User: An arginine on a loop of the exosome component Rrp4 offers a binder both a charge to pair with and a long side chain to lean on. How does this 87-residue minibinder meet it?

Target: MPVLIKDRSMVTPGEAIAEGEYTIGSNVYKKEKQIISQVIGLVTIKDNHISVVSLKGKYFPRVGDLVIGKVTDVSLSSWVVDIESPYPGIIRSSSSLDRRFDPVRDQTRKIFDVGDIVVAKIFSFDRTRDPQLTLRNDNRSQSGPYLGKLTGGRVIKVSPSKIPRLIGRRGSMISTIKQYTNCRMIVGQNGCVWFKGNNFEDEFLVLQAIEKIDREAHTSGLTDRVKEFLEDKVKDRKPPTQNRKVEKPAEKKPAEEKKA

Starting binder: MSKEELKEELFMEFLYLFQLYDPEDDPEEFAKSLMELVKDFAKAYGNEELEKLYEEIAEVREKYLKGEISDEELLIEIVKIIKEFEQ

Here is the predicted structure of the unmutated complex.
């Protein structure tokens, strides 16, 4: 069963990838005995299964990138992480943790399990193997970004091409969002954004700001418009109830409590 | 840098640039950005194949500017040119 285009190679619409009896996945179709790409993308051939991962809007791994992903598999010595790219990320217990791992005493599943959300850096990648992820910051600095498990909050996906606009020059855009929403935020260069606030309304404002940036990323003046949007939304929000303050001093926390 | 290493590095940078492409982006701007990337590689490494690559991309872009090919056709032809160079 001849393969005409190697695994992980680029293809264009109409190119024949292979001939013969293959099962097919995404973005390919069978015509006669040929498996043909429907899109511009990267070929994936595993066992007898052929698919194409579209390159449009996809994150392509780059060494040094901060990524957010979801653990999909756990072995005795590693974790497989979905990083929203054509290739999964790999964390190795022996070399990639910010602490020592004893293979006799420690269990990989107790550190991360399937479904856990992790922020990591890409340490190594080329077309011959999957991206290798690390939770260790450079020895040169103690002040690197947080790397590790993320708990609570929300993760949303933004086009990777728009992540630089979400961060802004010297972090100006993300700082503005954090300021007006009081949310913790971590932005993965793979397009995954994690945020966690004190309440739903603050987190909803983050989502609205991100949707605005995603929609308008190609325009000038975006930072000022996002700031105005957030200022308007904050002004329109119901302030903490004056009844609660009055209730606290007059009803719930009667004046007698405040006089104390 | 070997010829093989140069092609791999260029191809990896092309994939990164392609990732930055977005349906809302101007495909002509993508072509210009790629031409600048190839020009920078040609200047850094002094390679006649890179100069030819630049001219091939420029030719396709000129057809697009004349209205002879569509947005999608521009992108597909550029991808084909890069695939042939990388081989």
């Amino acid at each position: 069963m001849p393969v005409l285009i190697k695994d992980r190679s680029m293809v264009t619409p109409g190119e024949a990838i292979a001939e013969g009896e293959y099962t097919i996945g995404s973005n390919v179709y069978k015509k006669e005995k040929q498996i043909i790409s429907q899109v511009i993308g990267l070929v994936t051939i595993k066992d007898n299964h052929i698919s194409v991962v579209s390159l449009k809007g996809k994150y392509f791994p780059r060494v040094g990138d901060l990524v957010i992903g979801k653990v999909t598999d756990v072995s005795l010595s590693s974790w497989v992480v979905d990083i929203e790219s054509p290739y999964p990320g790999i964390i190795r217990s022996s070399s990639s943790l910010d602490r020592r791992f004893d293979p006799v005493r420690d269990q990989t599943r107790k550190i991360f399990d399937v479904g856990d959300i992790v922020v990591a850096k890409i340490f190594s990648f080329d077309r011959t193997r999957d991206p290798q992820l690390t939770l260790r910051n450079d020895n040169r600095s103690q002040s690197g970004p947080y790397l590790g498990k993320l708990t609570g909050g929300r993760v949303i996906k933004v086009s990777p091409s728009k992540i630089p606009r979400l961060i802004g020059r010297r972090g100006s855009m993300i700082s503005t969002i954090k300021q007006y929403t009081n949310c913790r935020m971590i932005v993965g260069q793979n397009g995954c954004v994690w945020f966690k606030g004190n309440n739903f309304e603050d987190e909803f404002l983050v989502l609205q700001a991100i949707e605005k940036i995603d929609r308008e990323a190609h325009t000038s003046g975006l930072t000022d418009r996002v700031k105005e949007f957030l200022e308007d939304k904050v002004k329109d929000r119901k302030p903490p109830t004056q009844n609660r303050k009055v209730e606290k001093p007059a009803e719930k926390k009667p004046a007698e409590e405040k006089k104390a | 840098m070997s010829k093989e290493e140069l092609k791999e590095e260029l191809f990896m940078e092309f994939l990164y640039l392609f990732q930055l492409y977005d349906p809302e982006d101007d495909p002509e701007e993508f072509a210009k950005s790629l031409m600048e990337l190839v020009k920078d590689f040609a200047k850094a490494y002094g390679n006649e194949e890179l100069e030819k690559l630049y001219e091939e991309i420029a030719e396709v872009r000129e057809k697009y500017l004349k209205g002879e090919i569509s947005d999608e056709e521009l992108l597909i032809e550029i991808v084909k040119i890069i695939k042939e160079f990388e081989q």

Advisor: Every structure and outcome here is computed, with nothing measured. The binder's E8 (helix 1) and E86 (helix 4) form salt bridges with that arginine, target R127. Binder F11, M12 and L15 cover a hydrophobic patch around target M10 and F60, while helix 4 lies along target T12, P13 and I40.

User: Is this binder improved by E13G+V79Y?

Advisor: It appears not; predicted binding worsens. Glycine removes helix 1's salt bridge to target R62. On helix 4, tyrosine keeps target I40 but trades M10 and T12 for P13. Either mutation could be responsible.

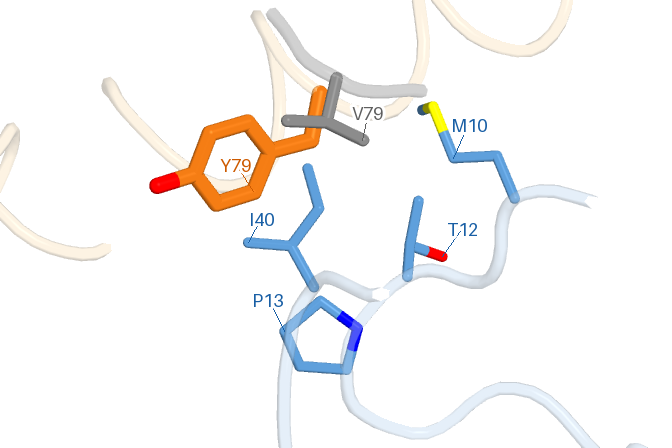
V79Y beside target M10, T12, P13 and I40, with the old side chain gray, the new one orange and target residues blue. Each close-up shows one of several predicted models, with close polar atoms joined by dashes; some don't hold up in repeat predictions, and the text doesn't count them.

User: Does F41Y bind less or more avidly than the baseline?

Advisor: About equally avidly, by prediction. Neither ring makes steady target contact from helix 2, so the hydroxyl probably has nothing to gain.

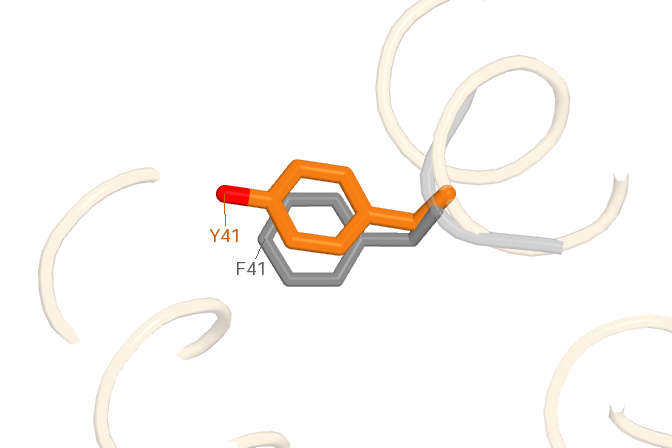
F41Y, with no target residue near enough to draw.

User: Is K80R likely to make the binder stickier?

Advisor: No, likely unchanged. Both positively charged side chains only graze target T12 from helix 4.

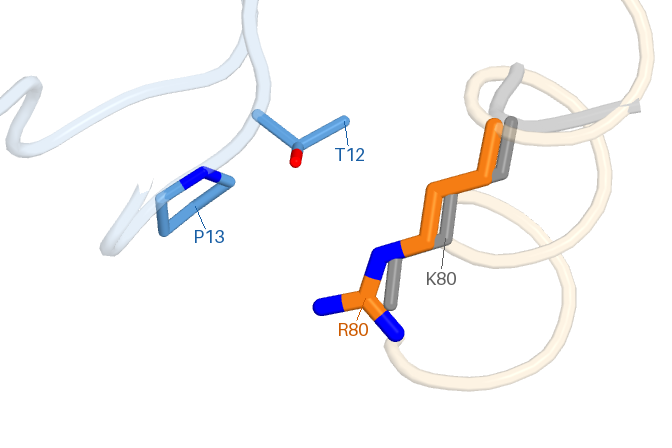
K80R beside target T12 and P13.

User: Your verdict on M12L+Q19K+Y21F+P23Q: tighter, looser or the same?

Advisor: Looser, as modelled. On helix 1, K19 loses glutamine's hydrogen bond to the backbone of target F60, and L12 exchanges target R127 for D126. F21 stays out of contact, while loop residue Q23 reaches target K56. The losses may outweigh the gains.

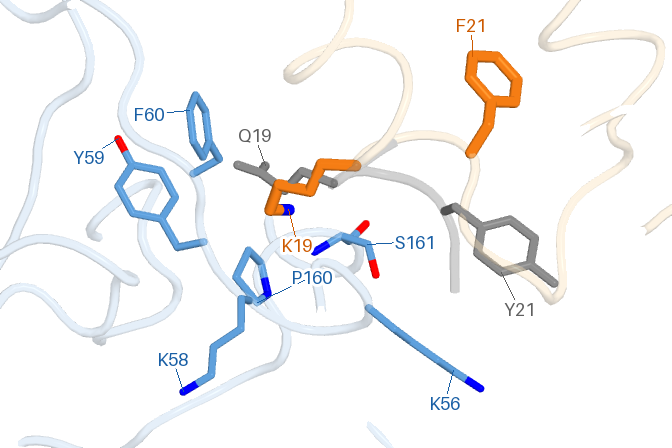
Q19K and Y21F near target K56, Y59, F60 and P160.

User: After V79A, is binding more or less avid?

Advisor: More avid, the prediction suggests. Alanine keeps target I40 but gives up M10 and T12, while binder K80 and K83 now pack against target T12 and E15. Since the earlier tyrosine variant fared worse, a small side chain may let helix 4 settle better. V79A joins the baseline.

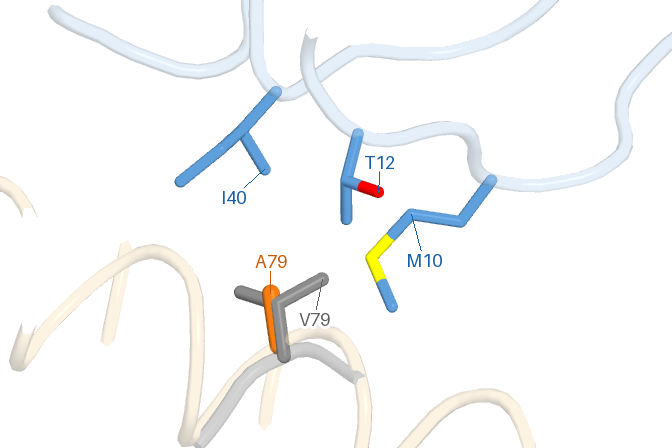
V79A beside target M10, T12 and I40.

User: Would ordering Q19G+L20K give me a better binder?

Advisor: Yes, a better one is predicted. Glycine surrenders the hydrogen bond to target F60, and K20 only brushes target P164, where leucine packed. Yet elsewhere on helix 1, M12 gains target D126, L15 gains L42, and Y16 hydrogen-bonds to D65. The helix may seat better, so that bond to F60 looks dispensable. Both mutations carry forward.

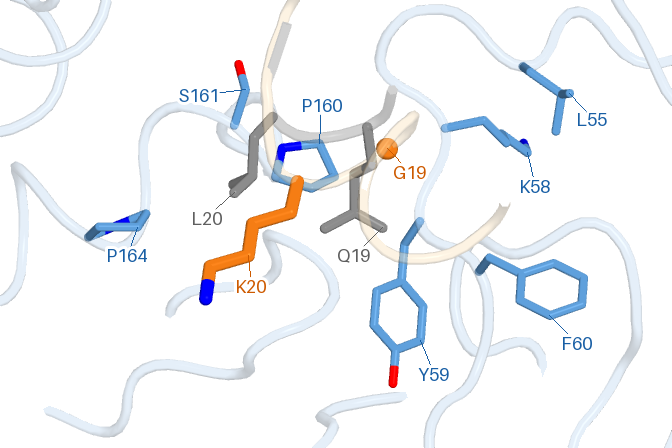
Q19G and L20K near target Y59, F60, P160 and P164.

User: Is the binder improved by Y16W+E24K+A79P+K80M?

Advisor: It appears not; the prediction is far worse, and the pose too uncertain to read contacts from. Tryptophan lacks the hydroxyl Y16 offered target D65, and proline could disrupt helix 4, but these are guesses. Binder E24 and K80 had little target contact to lose.

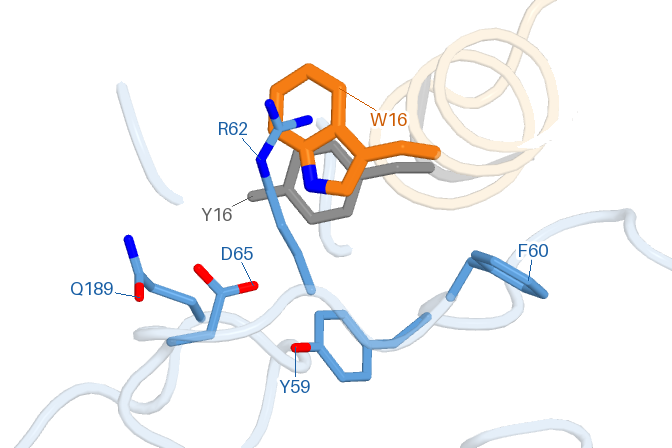
Y16W with target F60, R62 and D65.

User: Does F11Y+L15V+Y16E+D22M bind less or more avidly?

Advisor: Far less avidly, by prediction. E16 forms a salt bridge with target R62 but loses D65, which a negative charge may repel. V15 keeps leucine's partners with less bulk, and valine suits helices poorly. Y11's new hydrogen bond to the target M10 backbone and loop residue M22's packing on target L55 and K56 apparently cannot compensate.

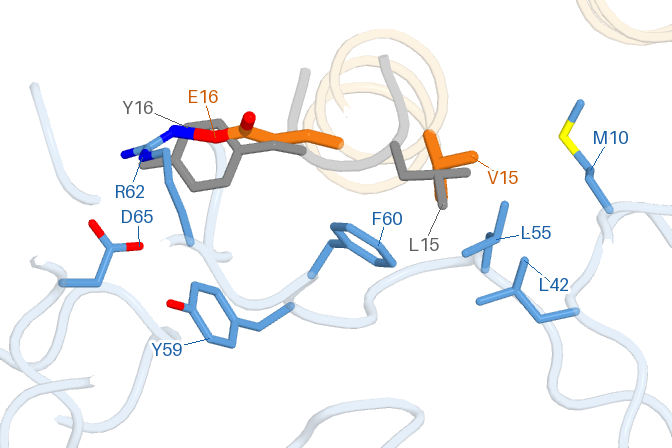
L15V and Y16E near target L42, F60, R62 and D65.

User: Is F11V+F18A+K83A+E86L likely to be stickier?

Advisor: No, likely much less sticky. Shrinking the helix 1 rings removes most packing on target M10, R127, I40 and L55. On helix 4, A83 loses the hydrogen bond to M10's backbone and the salt bridge to target E15, and L86 cannot pair with R127. No single loss can be blamed.

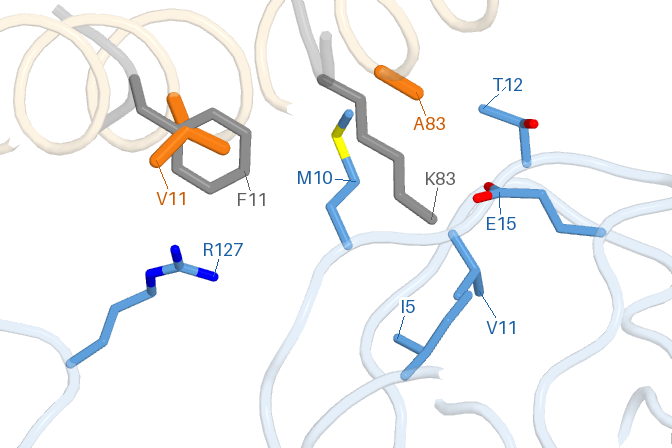
K83A and F11V near target M10, E15 and R127.

User: And the verdict on M12F+E86K?

Advisor: Looser, in the model. The rigid ring keeps target F60 and R127 but misses F125 and D126, which flexible methionine reached. K86 replaces the salt bridge to R127 with a like charge, and binder F11 loses R127 too.

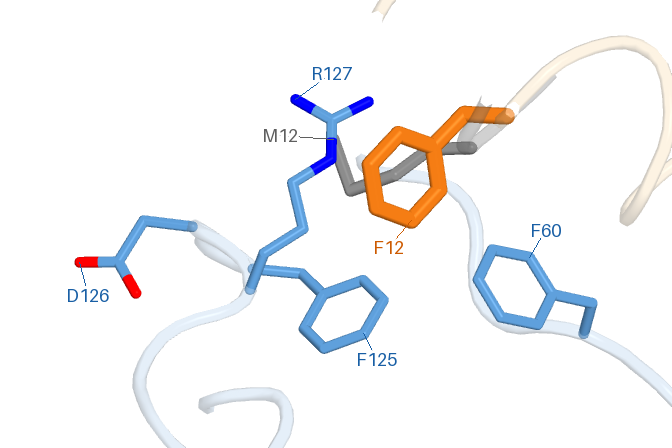
M12F beside target F60, F125, D126 and R127.

User: After K63R, is binding more or less avid?

Advisor: Apparently neither; predicted binding looks unchanged. This helix 3 position has no steady target contact with either side chain.

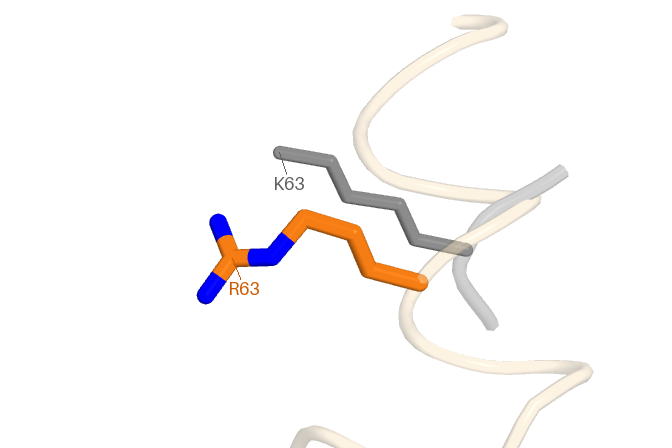
K63R, with no target residue within drawing range.

User: Would ordering K80R on the present baseline give me a better binder?

Advisor: No, an equivalent one is expected. Arginine now rests against target T12, which lysine only skims, but that contact seems to add little.

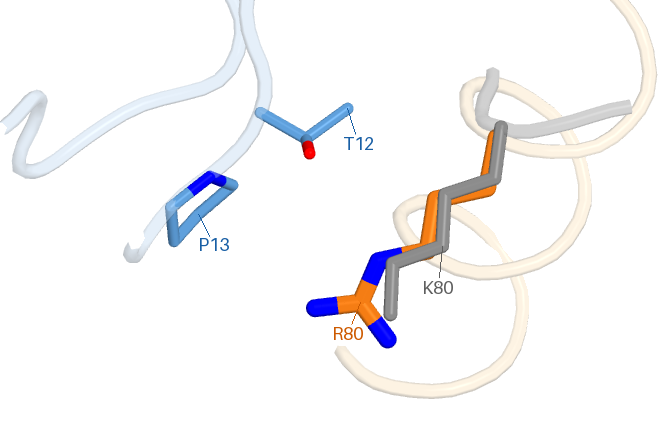
K80R next to target T12 and P13.

User: Is the binder improved by F11L+E24Q+D25N+E86F?

Advisor: It appears not; modelled binding weakens. L11 loses target M10 and hardly reaches R127, while F86 forfeits the salt bridge to R127. The loop positions 24 and 25 make little contact before or after, so suspicion falls on the helix mutations.

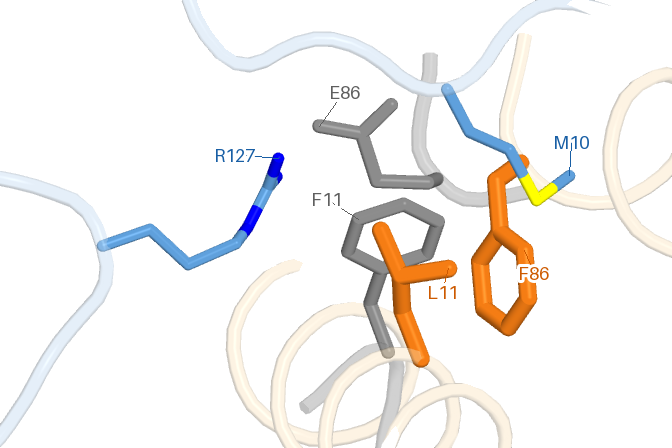
F11L and E86F near target M10 and R127.

User: Does M12G+F18Y+K20L+K80R bind less or more avidly?

Advisor: Much less avidly, as computed. Glycine empties methionine's place among target F60, F125, D126 and R127, a plausible main cause, and binder Y16 loses packing on target D65. Y18 trades target K56 for M10, while L20 and R80 add packing on target P164 and T12, respectively, without rescuing the design.

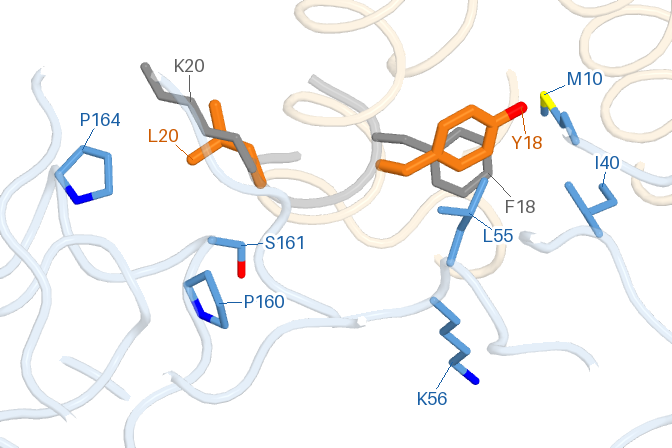
F18Y and K20L near target M10, I40, L55 and P164.

User: Is M12H+F18W+K80R+E86L likely to be stickier?

Advisor: No, likely less sticky. H12 holds target F60 and F125 but drops D126 and R127, and L86 gives up its salt bridge. W18 keeps target I40 and L55 but loses K56; R80 remains peripheral. A weaker hold on R127 may again matter.

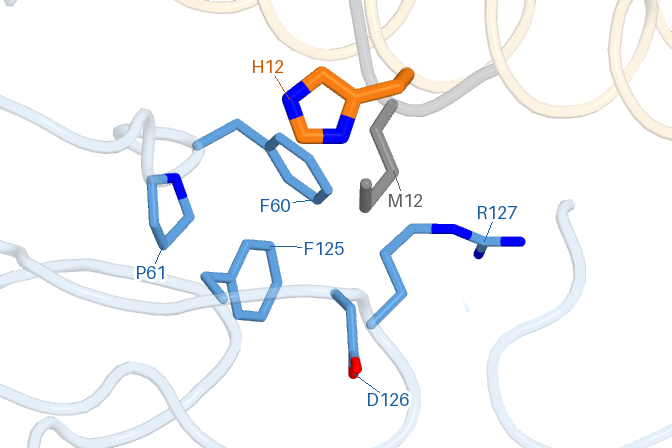
M12H beside target F60, F125, D126 and R127.

User: Tighter, looser or the same for E8D+E24D?

Advisor: About the same, by prediction. The shorter acid on helix 1 still pairs with target R127. Loop residue D24 gains a salt bridge to target K56 with no evident benefit, perhaps because exposed charges are already well served by water.

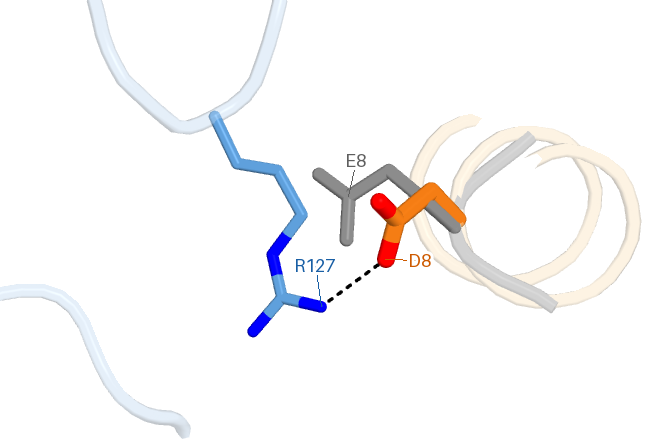
E8D beside target R127.

User: After F18Y+Y21H+D25E+I76V, is binding more or less avid?

Advisor: More avid, the model suggests. Y18 keeps target L55 but leaves I40 and K56. H21 still skims target S161, E25 has no steady contact, and V76 retains target P13 and I40. Those contacts do not explain the gain. It may come from binder K20 now hydrogen-bonding to target Q189 and binder I82 packing on target M10, though the latter also appeared in poorer variants. The mutations enter the baseline together.

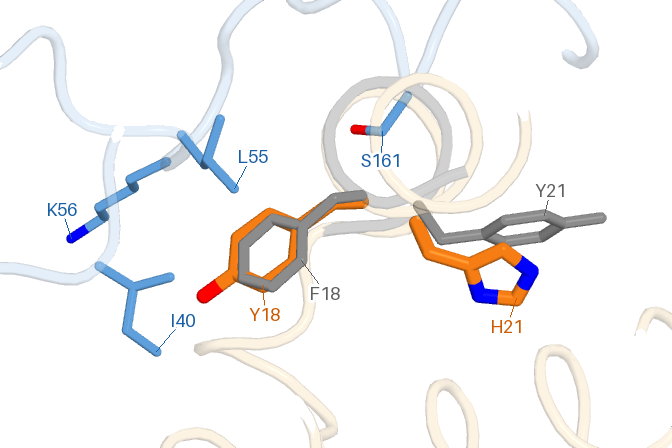
F18Y and Y21H near target I40, L55, K56 and S161.

User: Which design comes out best, and what does this target want?

Advisor: That last baseline, carrying F18Y+Q19G+L20K+Y21H+D25E+I76V+V79A, is predicted to bind far better than the start, with a confidently modelled interface.

Final binder: MSKEELKEELFMEFLYLYGKHDPEEDPEEFAKSLMELVKDFAKAYGNEELEKLYEEIAEVREKYLKGEISDEELLVEIAKIIKEFEQ

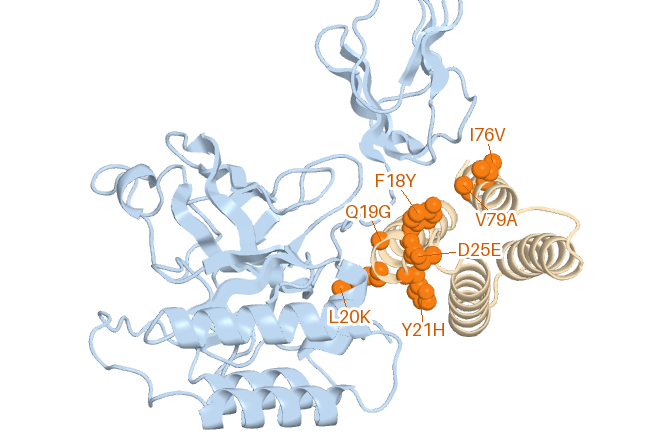
The final complex, target pale blue and binder pale orange, with side chains that differ from the start as orange spheres.

The predictions favor a hydrophobic core on helix 1: aromatic F11 against target M10 and R127, flexible M12 against target F60 and F125, L15 against target L42, L55 and F60, and a ring at 18 on target L55. Around it they favor matched polar partners: binder acids at 8 and 86 for R127, E13 for R62, Y16 for D65, K20 for Q189, and K83 for target E15 and the M10 backbone. Small residues suit binder position 79 and, alongside K20, position 19.

They disfavor designs that shrink the core, replace M12 or Y16, remove the acid at 86, or put tyrosine or proline at 79. Those warnings all rest on combined mutations, whereas the benefit of V79A is seen in a step of its own.